# Side-chain swaps in a minibinder against a STAS domain-containing protein

The target is a STAS domain-containing protein from Gammaproteobacteria.

Target sequence: MAKNSKKNKSTAQDITIDCGDLLDISMVNEINQKLKESLSAGRDISINISNIERIDTAGAQMLCAFYQDAKSKKIKCEWTPPSGIFSKSIEQLGLSEHLEIPATS

Starting binder sequence: MLKELIEKMIKLVEEYKTTDMDKKSVNEVKDILDKVIDAIDKIKDEKLKDSARDMKYVAQFLYILVDNGDKDESQLNIGLLFYRGFKKEVN

Computed backbone of the complex, before any changes:
């Protein structure tokens, strides 16, 4: 109802992108469009990676490029705590420190 | 052959990234990406098996970017970086 009636906007100021459960070639087109739109808004961004059950190299490439763009534009980007599968895959690719991914728990 | 095909793909994707291409030229970029994907599927070298799988996904995403008319420099550069490394691994 009136959730936005007053001091409604700390989370509404941030853009939340939900990566869902598949961060792979079947989804990169859709998710990349959302990521690019978030960068155009110039607001802080929160990326939900907590439910990821599958990621491939296309998904990893997409996140790396997005994170580099956010840093270059000085946009604050935060990751939700990652799923175990996400963490394992990103660690195997050597990207955990580059993406500054928090611990799963 | 695969190395030369990859070199041509890299060149065409770089041109896509840095120039305004007409539709015919964009279709040539998509065609070379398809040919790279097909050539990767024919790799029988066991030591390349995992990297070939990964590079197929990278080419598929590059295809999506080009098909969308997307000139996202960071996405294209990272995909090309992967392929420059892969090129060194193939014969």
């Amino acid at each position: 109802m009136a959730k936005n009636s007053k001091k409604n906007k700390s989370t509404a100021q941030d853009i939340t992108i939900d990566c869902g459960d598949l961060l792979d070639i079947s989804m990169v087109n859709e998710i990349n469009q959302k990521l690019k739109e978030s960068l155009s808004a110039g607001r802080d961004i929160s990326i939900n990676i907590s439910n990821i059950e599958r990621i491939d190299t296309a998904g990893a490439q997409m996140l790396c490029a997005f994170y580099q763009d956010a840093k270059s534009k000085k946009i604050k980007c935060e990751w939700t705590p990652p799923s175990g599968i996400f963490s394992k895959s990103i660690e195997q690719l050597g990207l955990s420190e580059h993406l500054e991914i928090p611990a799963t728990s | 052959m695969l190395k030369e095909l990859i070199e041509k793909m890299i060149k065409l994707v770089e041109e896509y990234k840095t120039t305004d291409m007409d539709k015919k030229s964009v279709n040539e970029v998509k065609d070379i990406l398809d040919k790279v994907i097909d050539a990767i599927d024919k790799i029988k070298d066991e030591k390349l098996k995992d990297s070939a799988r990964d590079m197929k996904y990278v080419a598929q995403f590059l295809y999506i970017l080009v098909d969308n008319g997307d000139k996202d420099e960071s996405q294209l550069n990272i995909g090309l970086l992967f392929y420059r490394g892969f090129k060194k691994e193939v014969n």

Every structure and every effect on binding described here comes from a model's assessment of the predicted complex, and none has been measured.

## 1. Mutant D54K

The swap D54K is predicted to be helpful. In the starting design, D54 on binder helix 3 lies against target T57 and hydrogen-bonds to it. The lysine bonds to T57 through its backbone, an interaction that does not require a particular side chain. The gain may reflect the removal of a carboxylate that is costly to desolvate, or the longer reach of lysine, but the contacts do not settle this. The mutant becomes the working design.

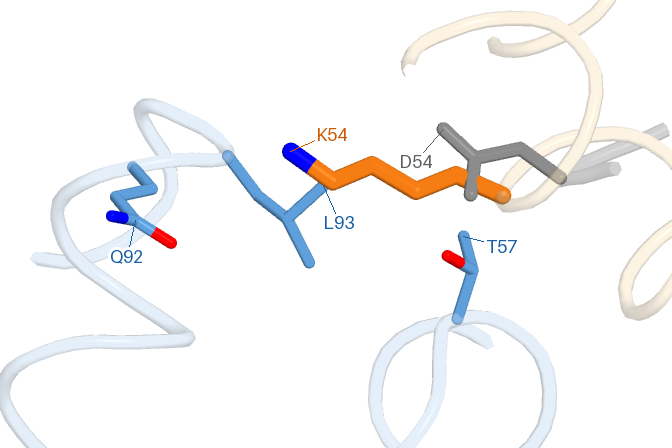
D54K is shown near target T57, Q92 and L93, with the old side chain in gray, the new one in orange and target residues in blue. In every panel, a dashed line is a polar contact in that particular model; the text counts only contacts that most of the models share.

## 2. Mutant V58S, Q60W, F82Q

With V58S, Q60W and F82Q together, predicted binding is greatly reduced. In the working design, binder V58 rests on target T57, binder Q60 on target I25, and binder F82 on target T57 and Q61. The model cannot place the mutant reliably, so its new contacts are unknown. Making the hydrophobic side chains around T57 polar could undo the packing there, and tryptophan might crowd I25, but the effects cannot be separated. None of the swaps is kept.

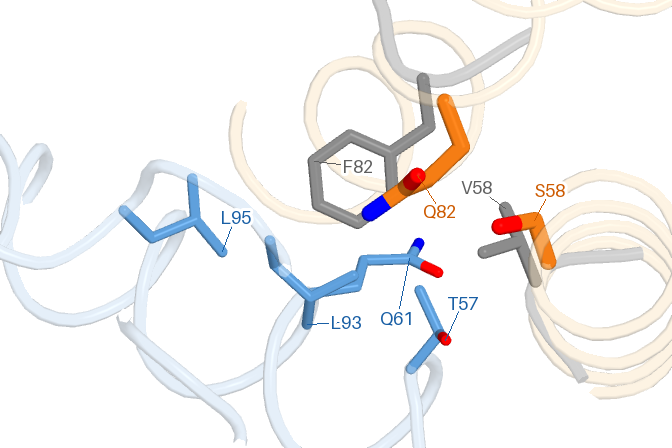
F82Q and V58S are shown with target T57, Q61, L93 and L95, with the mutant overlaid on the earlier design's pose.

## 3. Mutant I64L, L65Y, F82V

The combination of I64L, L65Y and F82V scores far below the working design. Beforehand, binder I64 sits against target N29, binder L65 only grazes target N32 and Q61, and binder F82 covers target T57 and Q61. Afterward, no dependable binding arrangement emerges. Tyrosine may be too large for position 65, valine too short for position 82, or leucine differently shaped enough to disturb position 64. The working design still carries D54K alone.

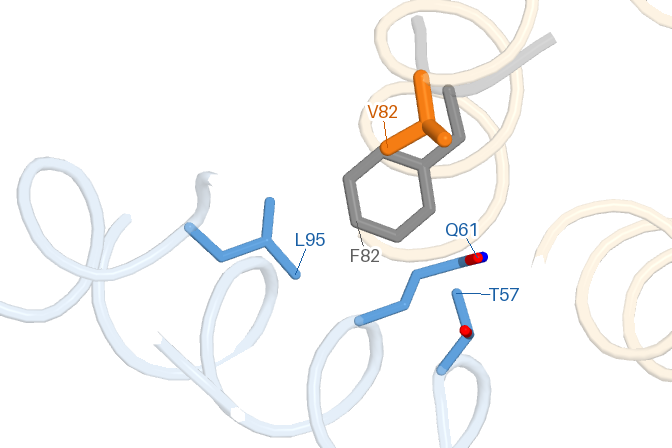
F82V is shown beside target T57, Q61 and L95.

## 4. Mutant Y57P

Y57P makes the design more likely to bind, by the model. The tyrosine, on binder helix 3, leans on I25 and D56, both in loops of the target. Proline keeps the contact with D56, gives up I25 and meets target A58, while binder I64 now reaches I25.

Proline is usually a liability within a helix because it lacks a backbone NH. Here its compact ring may let the helix settle more snugly against the target's loops. The swap joins D54K in the working design.

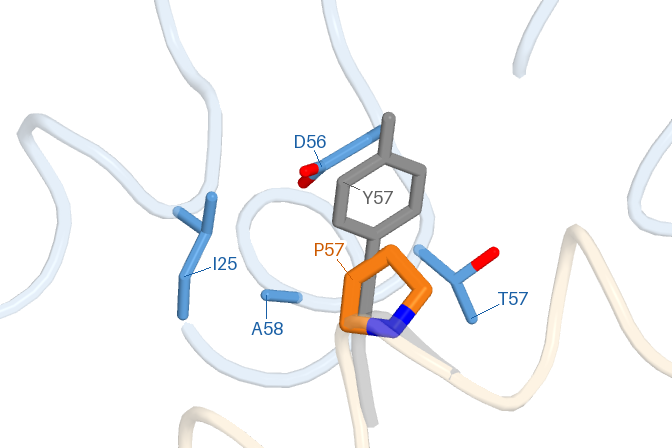
Y57P is shown with target I25, D56, T57 and A58.

## 5. Mutant F82V

On its own, F82V is predicted to be deleterious. The phenylalanine extends from binder helix 4 to target T57 and Q61, whereas valine makes no lasting contact with the target. New packing between binder Q75 and target N32 does not make up the difference, which suggests that position 82 needs the reach of the ring. The loss is smaller than in mutant 3, although the two were made on different backgrounds. F82 is retained.

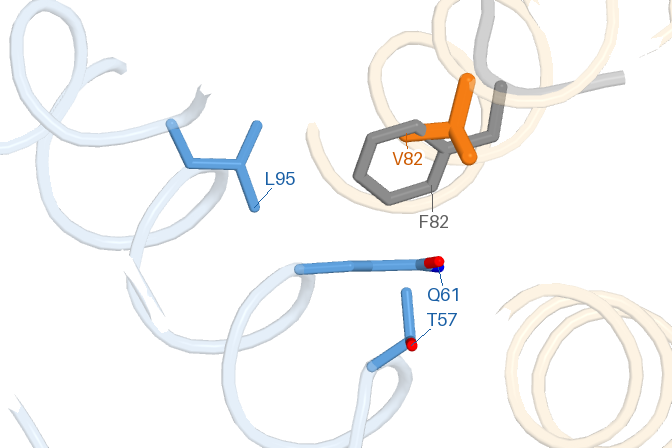
The single swap F82V is shown with target T57, Q61 and L95.

## 6. Mutant K54R

Predicted binding is essentially unchanged by K54R. Both residues form the backbone hydrogen bond to target T57. The lysine, which in the working design also touches target L93, gives way to an arginine that does not, and binder I64 loses target I25. Neither contact seems decisive, and either long, positively charged side chain appears acceptable here. The working design keeps K54.

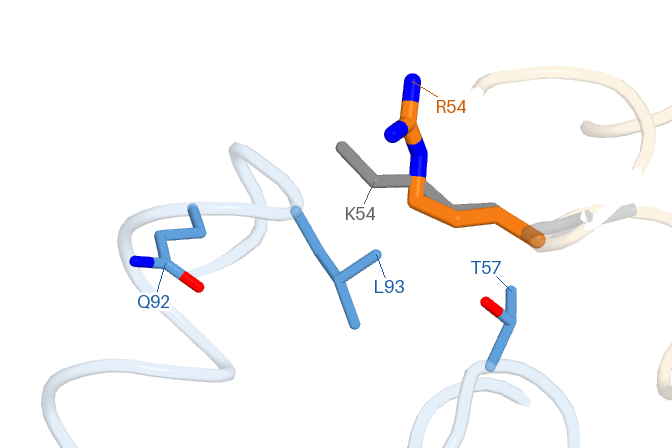
K54R is shown near target T57, Q92 and L93.

## 7. Mutant L65I, D72F, I78V

Together, L65I, D72F and I78V are predicted to be harmful. Binder position 65 loses its faint contact with target N32. In the binder loop, phenylalanine at 72 removes a negative charge that sat near target D69 and settles against target N32 and K36. Valine at 78 meets target Q61 and A65, as isoleucine did, and binder I64 parts from target I25.

These contacts do not clearly explain the loss. Any benefit from easing the charge repulsion may be outweighed by thinner packing at 78 or by an aromatic ring in polar surroundings. All three swaps are dropped.

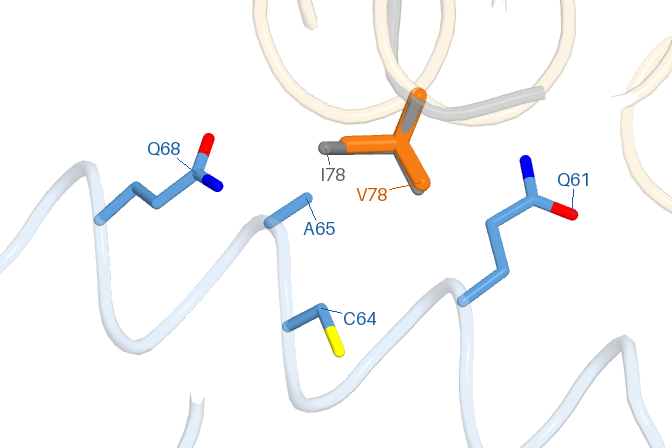
I78V is shown with target Q61, C64, A65 and Q68.

## 8. Mutant P57F

P57F scores below the working design. Proline contacts target D56 and A58, while phenylalanine returns to the pattern of the original tyrosine, touching I25 and D56. Binder I64 again loses I25. Since phenylalanine has no hydroxyl, the drawback it shares with tyrosine may be the bulky ring, or simply the absence of proline's backbone constraint. P57 stays.

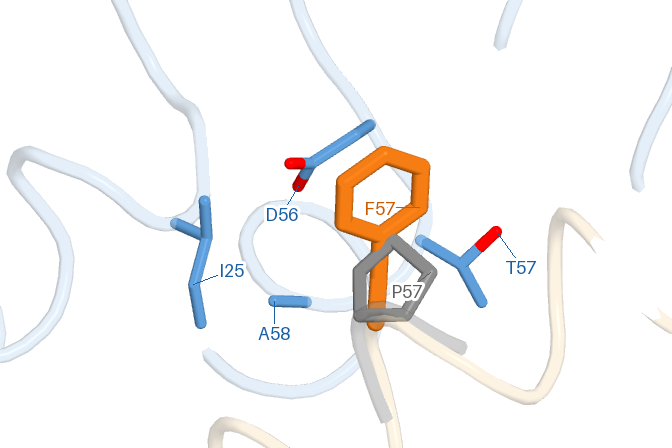
P57F is shown beside target I25, D56, T57 and A58.

## 9. Mutant P57V

With P57V, the design is much less likely to bind, by the model. Valine keeps target A58 and picks up I25 and T57, but leaves D56. The backbone hydrogen bond from binder K54 to target T57 disappears, as does the contact of binder I64 with I25.

Small size alone therefore does not seem to account for proline's advantage. A side chain branched next to the backbone may shift this part of helix 3 out of position. The working design is unaltered.

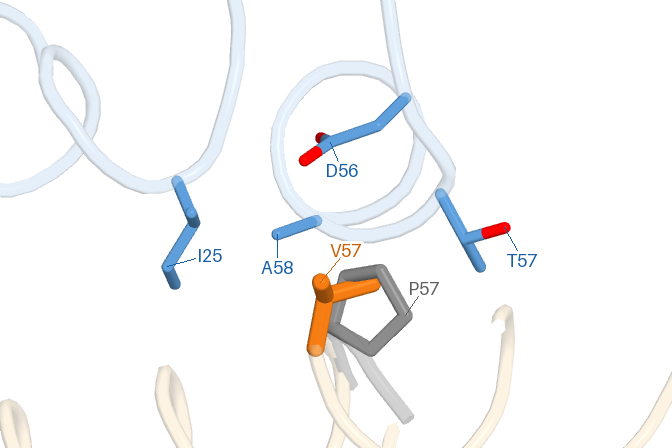
P57V is shown among target I25, D56, T57 and A58.

## 10. Mutant V58A

V58A reduces predicted binding. Valine on binder helix 3 presses against target T57, and alanine replaces that packing with a backbone hydrogen bond to the same residue. Elsewhere, binder D72 gains a salt bridge with target K36, binder I64 loses target I25, and binder Q75 no longer bonds to the backbone of target M62. The new polar contacts apparently do not compensate for the lost nonpolar cover over T57, and V58 is kept.

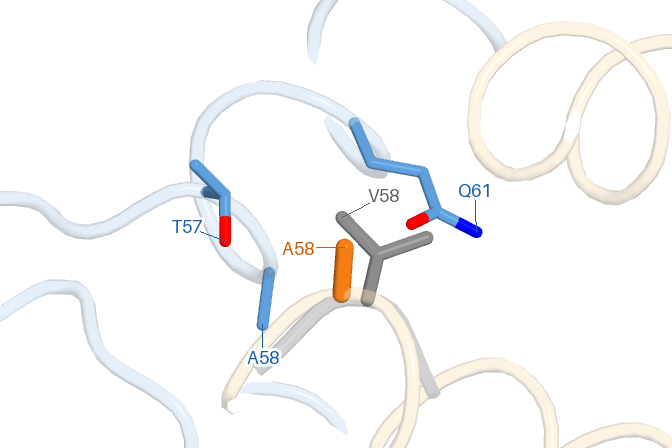
V58A is shown with target T57, A58 and Q61.

## 11. Mutant Q75L

The swap Q75L is predicted to be beneficial. Glutamine on binder helix 4 hydrogen-bonds to target N32 and to the backbone of target M62, and touches A65. Leucine gives up those bonds, preserves the one from its own backbone to target Q61, and nestles against Q61, M62 and A65. Binder D72 now lies against target K36 and forms a salt bridge with it, while binder I64 loses target I25.

The methionine and alanine make this patch largely nonpolar, so hydrophobic packing is plausibly worth more than the amide's hydrogen bonds. Q75L is carried forward with D54K and Y57P.

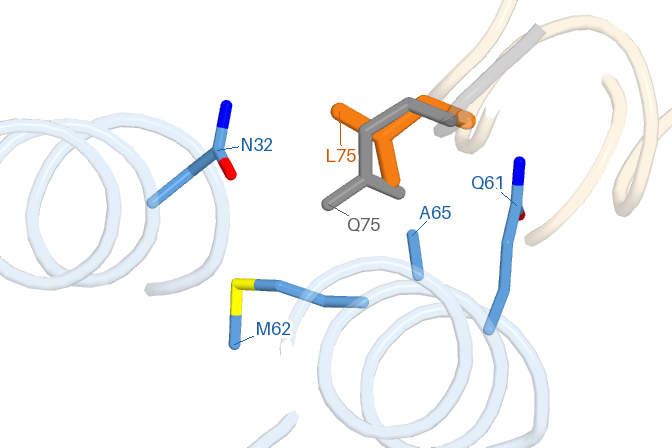
Q75L is shown with target N32, Q61, M62 and A65.

## 12. Mutant L81M

L81M is predicted to be neutral. Position 81 lies on binder helix 4, but neither leucine nor methionine engages the target consistently. An exchange between similar hydrophobic residues outside the contact surface would be expected to matter little. The working design retains L81.

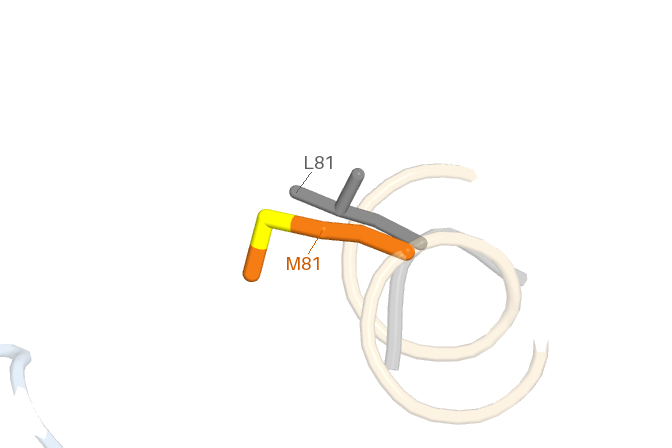
L81M is shown with no target residue near enough to be drawn.

## 13. Mutant M55A, L75Y, I78Y

The mutant carrying M55A, L75Y and I78Y scores above the working design. Alanine at 55 loses only a marginal contact with target T57. Y75 leaves target Q61 but keeps M62 and A65, extends to N32, K36 and F66, and hydrogen-bonds to N32. Y78 retains isoleucine's packing against target Q61, C64 and A65, forms a backbone hydrogen bond to Q61, and both touches and hydrogen-bonds to target H98.

Helix 3 also adjusts. Binder K54 gains contact with target L93 and binder V58 with target Q61, while binder P57 loses target A58 and binder F61 loses target N32 and Q61. Tyrosine probably suits this surface because its ring covers the nonpolar center and its hydroxyl can reach the polar rim, though no single swap can be credited. All three enter the working design.

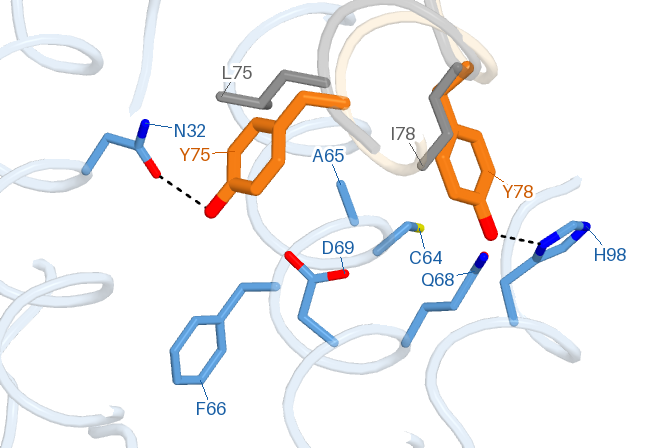
L75Y and I78Y are shown with target N32, C64, A65, F66, Q68, D69 and H98.

## 14. Mutant D70S

Predicted binding is reduced by D70S. The aspartate, in the loop between binder helices 3 and 4, forms a salt bridge with target K36, whereas serine finds no stable partner on the target. Binder Y75 also loses target F66. Binder D72 no longer sits near the like-charged target D69, but this relief seems too small to offset the missing ion pair. D70 remains.

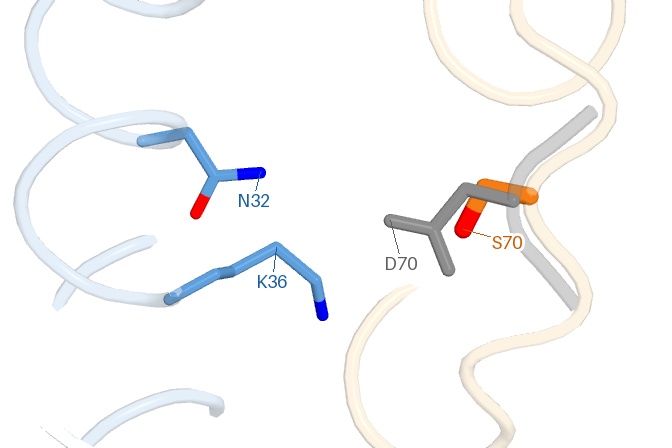
D70S is shown near target N32 and K36.

## 15. Mutant Y75W

Y75W is predicted to be strongly deleterious. Tryptophan still covers target M62 and A65 but turns toward A58 and Q61, abandoning K36, F66 and N32, including the hydrogen bond to N32. Binder F61 regains target N32, yet binder V58 loses target Q61 and binder S74 loses a hydrogen bond to target Q68. The larger indole apparently cannot lie where the phenol does and disturbs its neighbors. The working design keeps Y75.

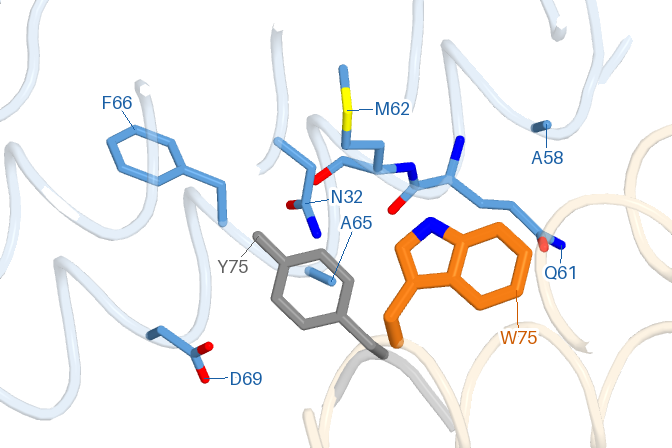
Y75W is shown with target N32, A58, Q61, M62, A65, F66 and D69.

## 16. Mutant P57Y

P57Y, which restores the starting residue, scores far below the working design. Tyrosine keeps proline's contact with target D56 and adds I25. However, binder K54 loses its backbone hydrogen bond to target T57, and binder S74 its bond to target Q68. The K54 bond also vanishes with P57V, the other large loss at this position, so proline may help hold the nearby backbone in place. The swap is not adopted.

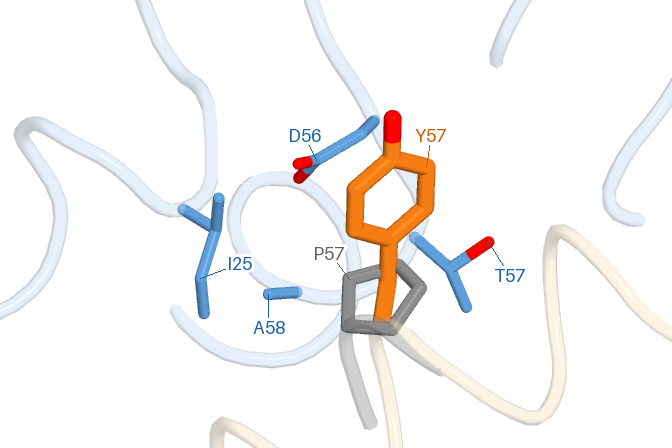
P57Y is shown beside target I25, D56, T57 and A58.

## Final design and target preferences

The best design overall is mutant 13, which carries D54K, M55A, Y57P, Q75Y and I78Y relative to the start. Its predicted binding is greatly improved over the starting design, and the model is confident in its interface.

Final binder sequence: MLKELIEKMIKLVEEYKTTDMDKKSVNEVKDILDKVIDAIDKIKDEKLKDSARKAKPVAQFLYILVDNGDKDESYLNYGLLFYRGFKKEVN

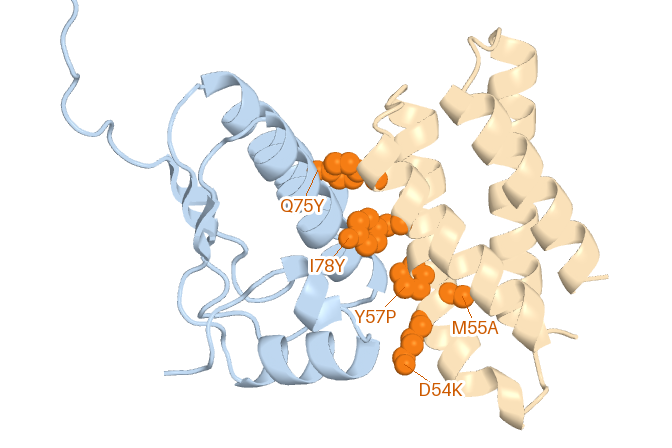
The whole final complex is shown with the target in pale blue, the binder in pale orange and the side chains that differ from the start as orange spheres.

The predictions favor a binder that lays helices 3 and 4 across the target surface running from T57 to D69. On binder helix 3, they favor lysine or arginine at 54, proline at 57 against target D56, and valine over alanine at 58 against target T57 and Q61. Binder F61 lies on target V28, A58 and M62, binder Q60 on target I25, and binder I64 and N68 meet target N29, although none of these is tested alone.

On helix 4, the favored residues are tyrosines at 75 and 78, which cover the patch around target A65 and hydrogen-bond to target N32 and H98, together with phenylalanine at 82 to reach target T57. Binder S74, never swapped, bonds to target Q68 and D69, and position 81 accepts leucine or methionine. In the connecting loop, aspartate is favored at 70 to pair with target K36.

The predictions disfavor aspartate at binder position 54, tyrosine, phenylalanine or valine at 57, shortened side chains at 58 and 82, loss of the charge at 70, and tryptophan at 75.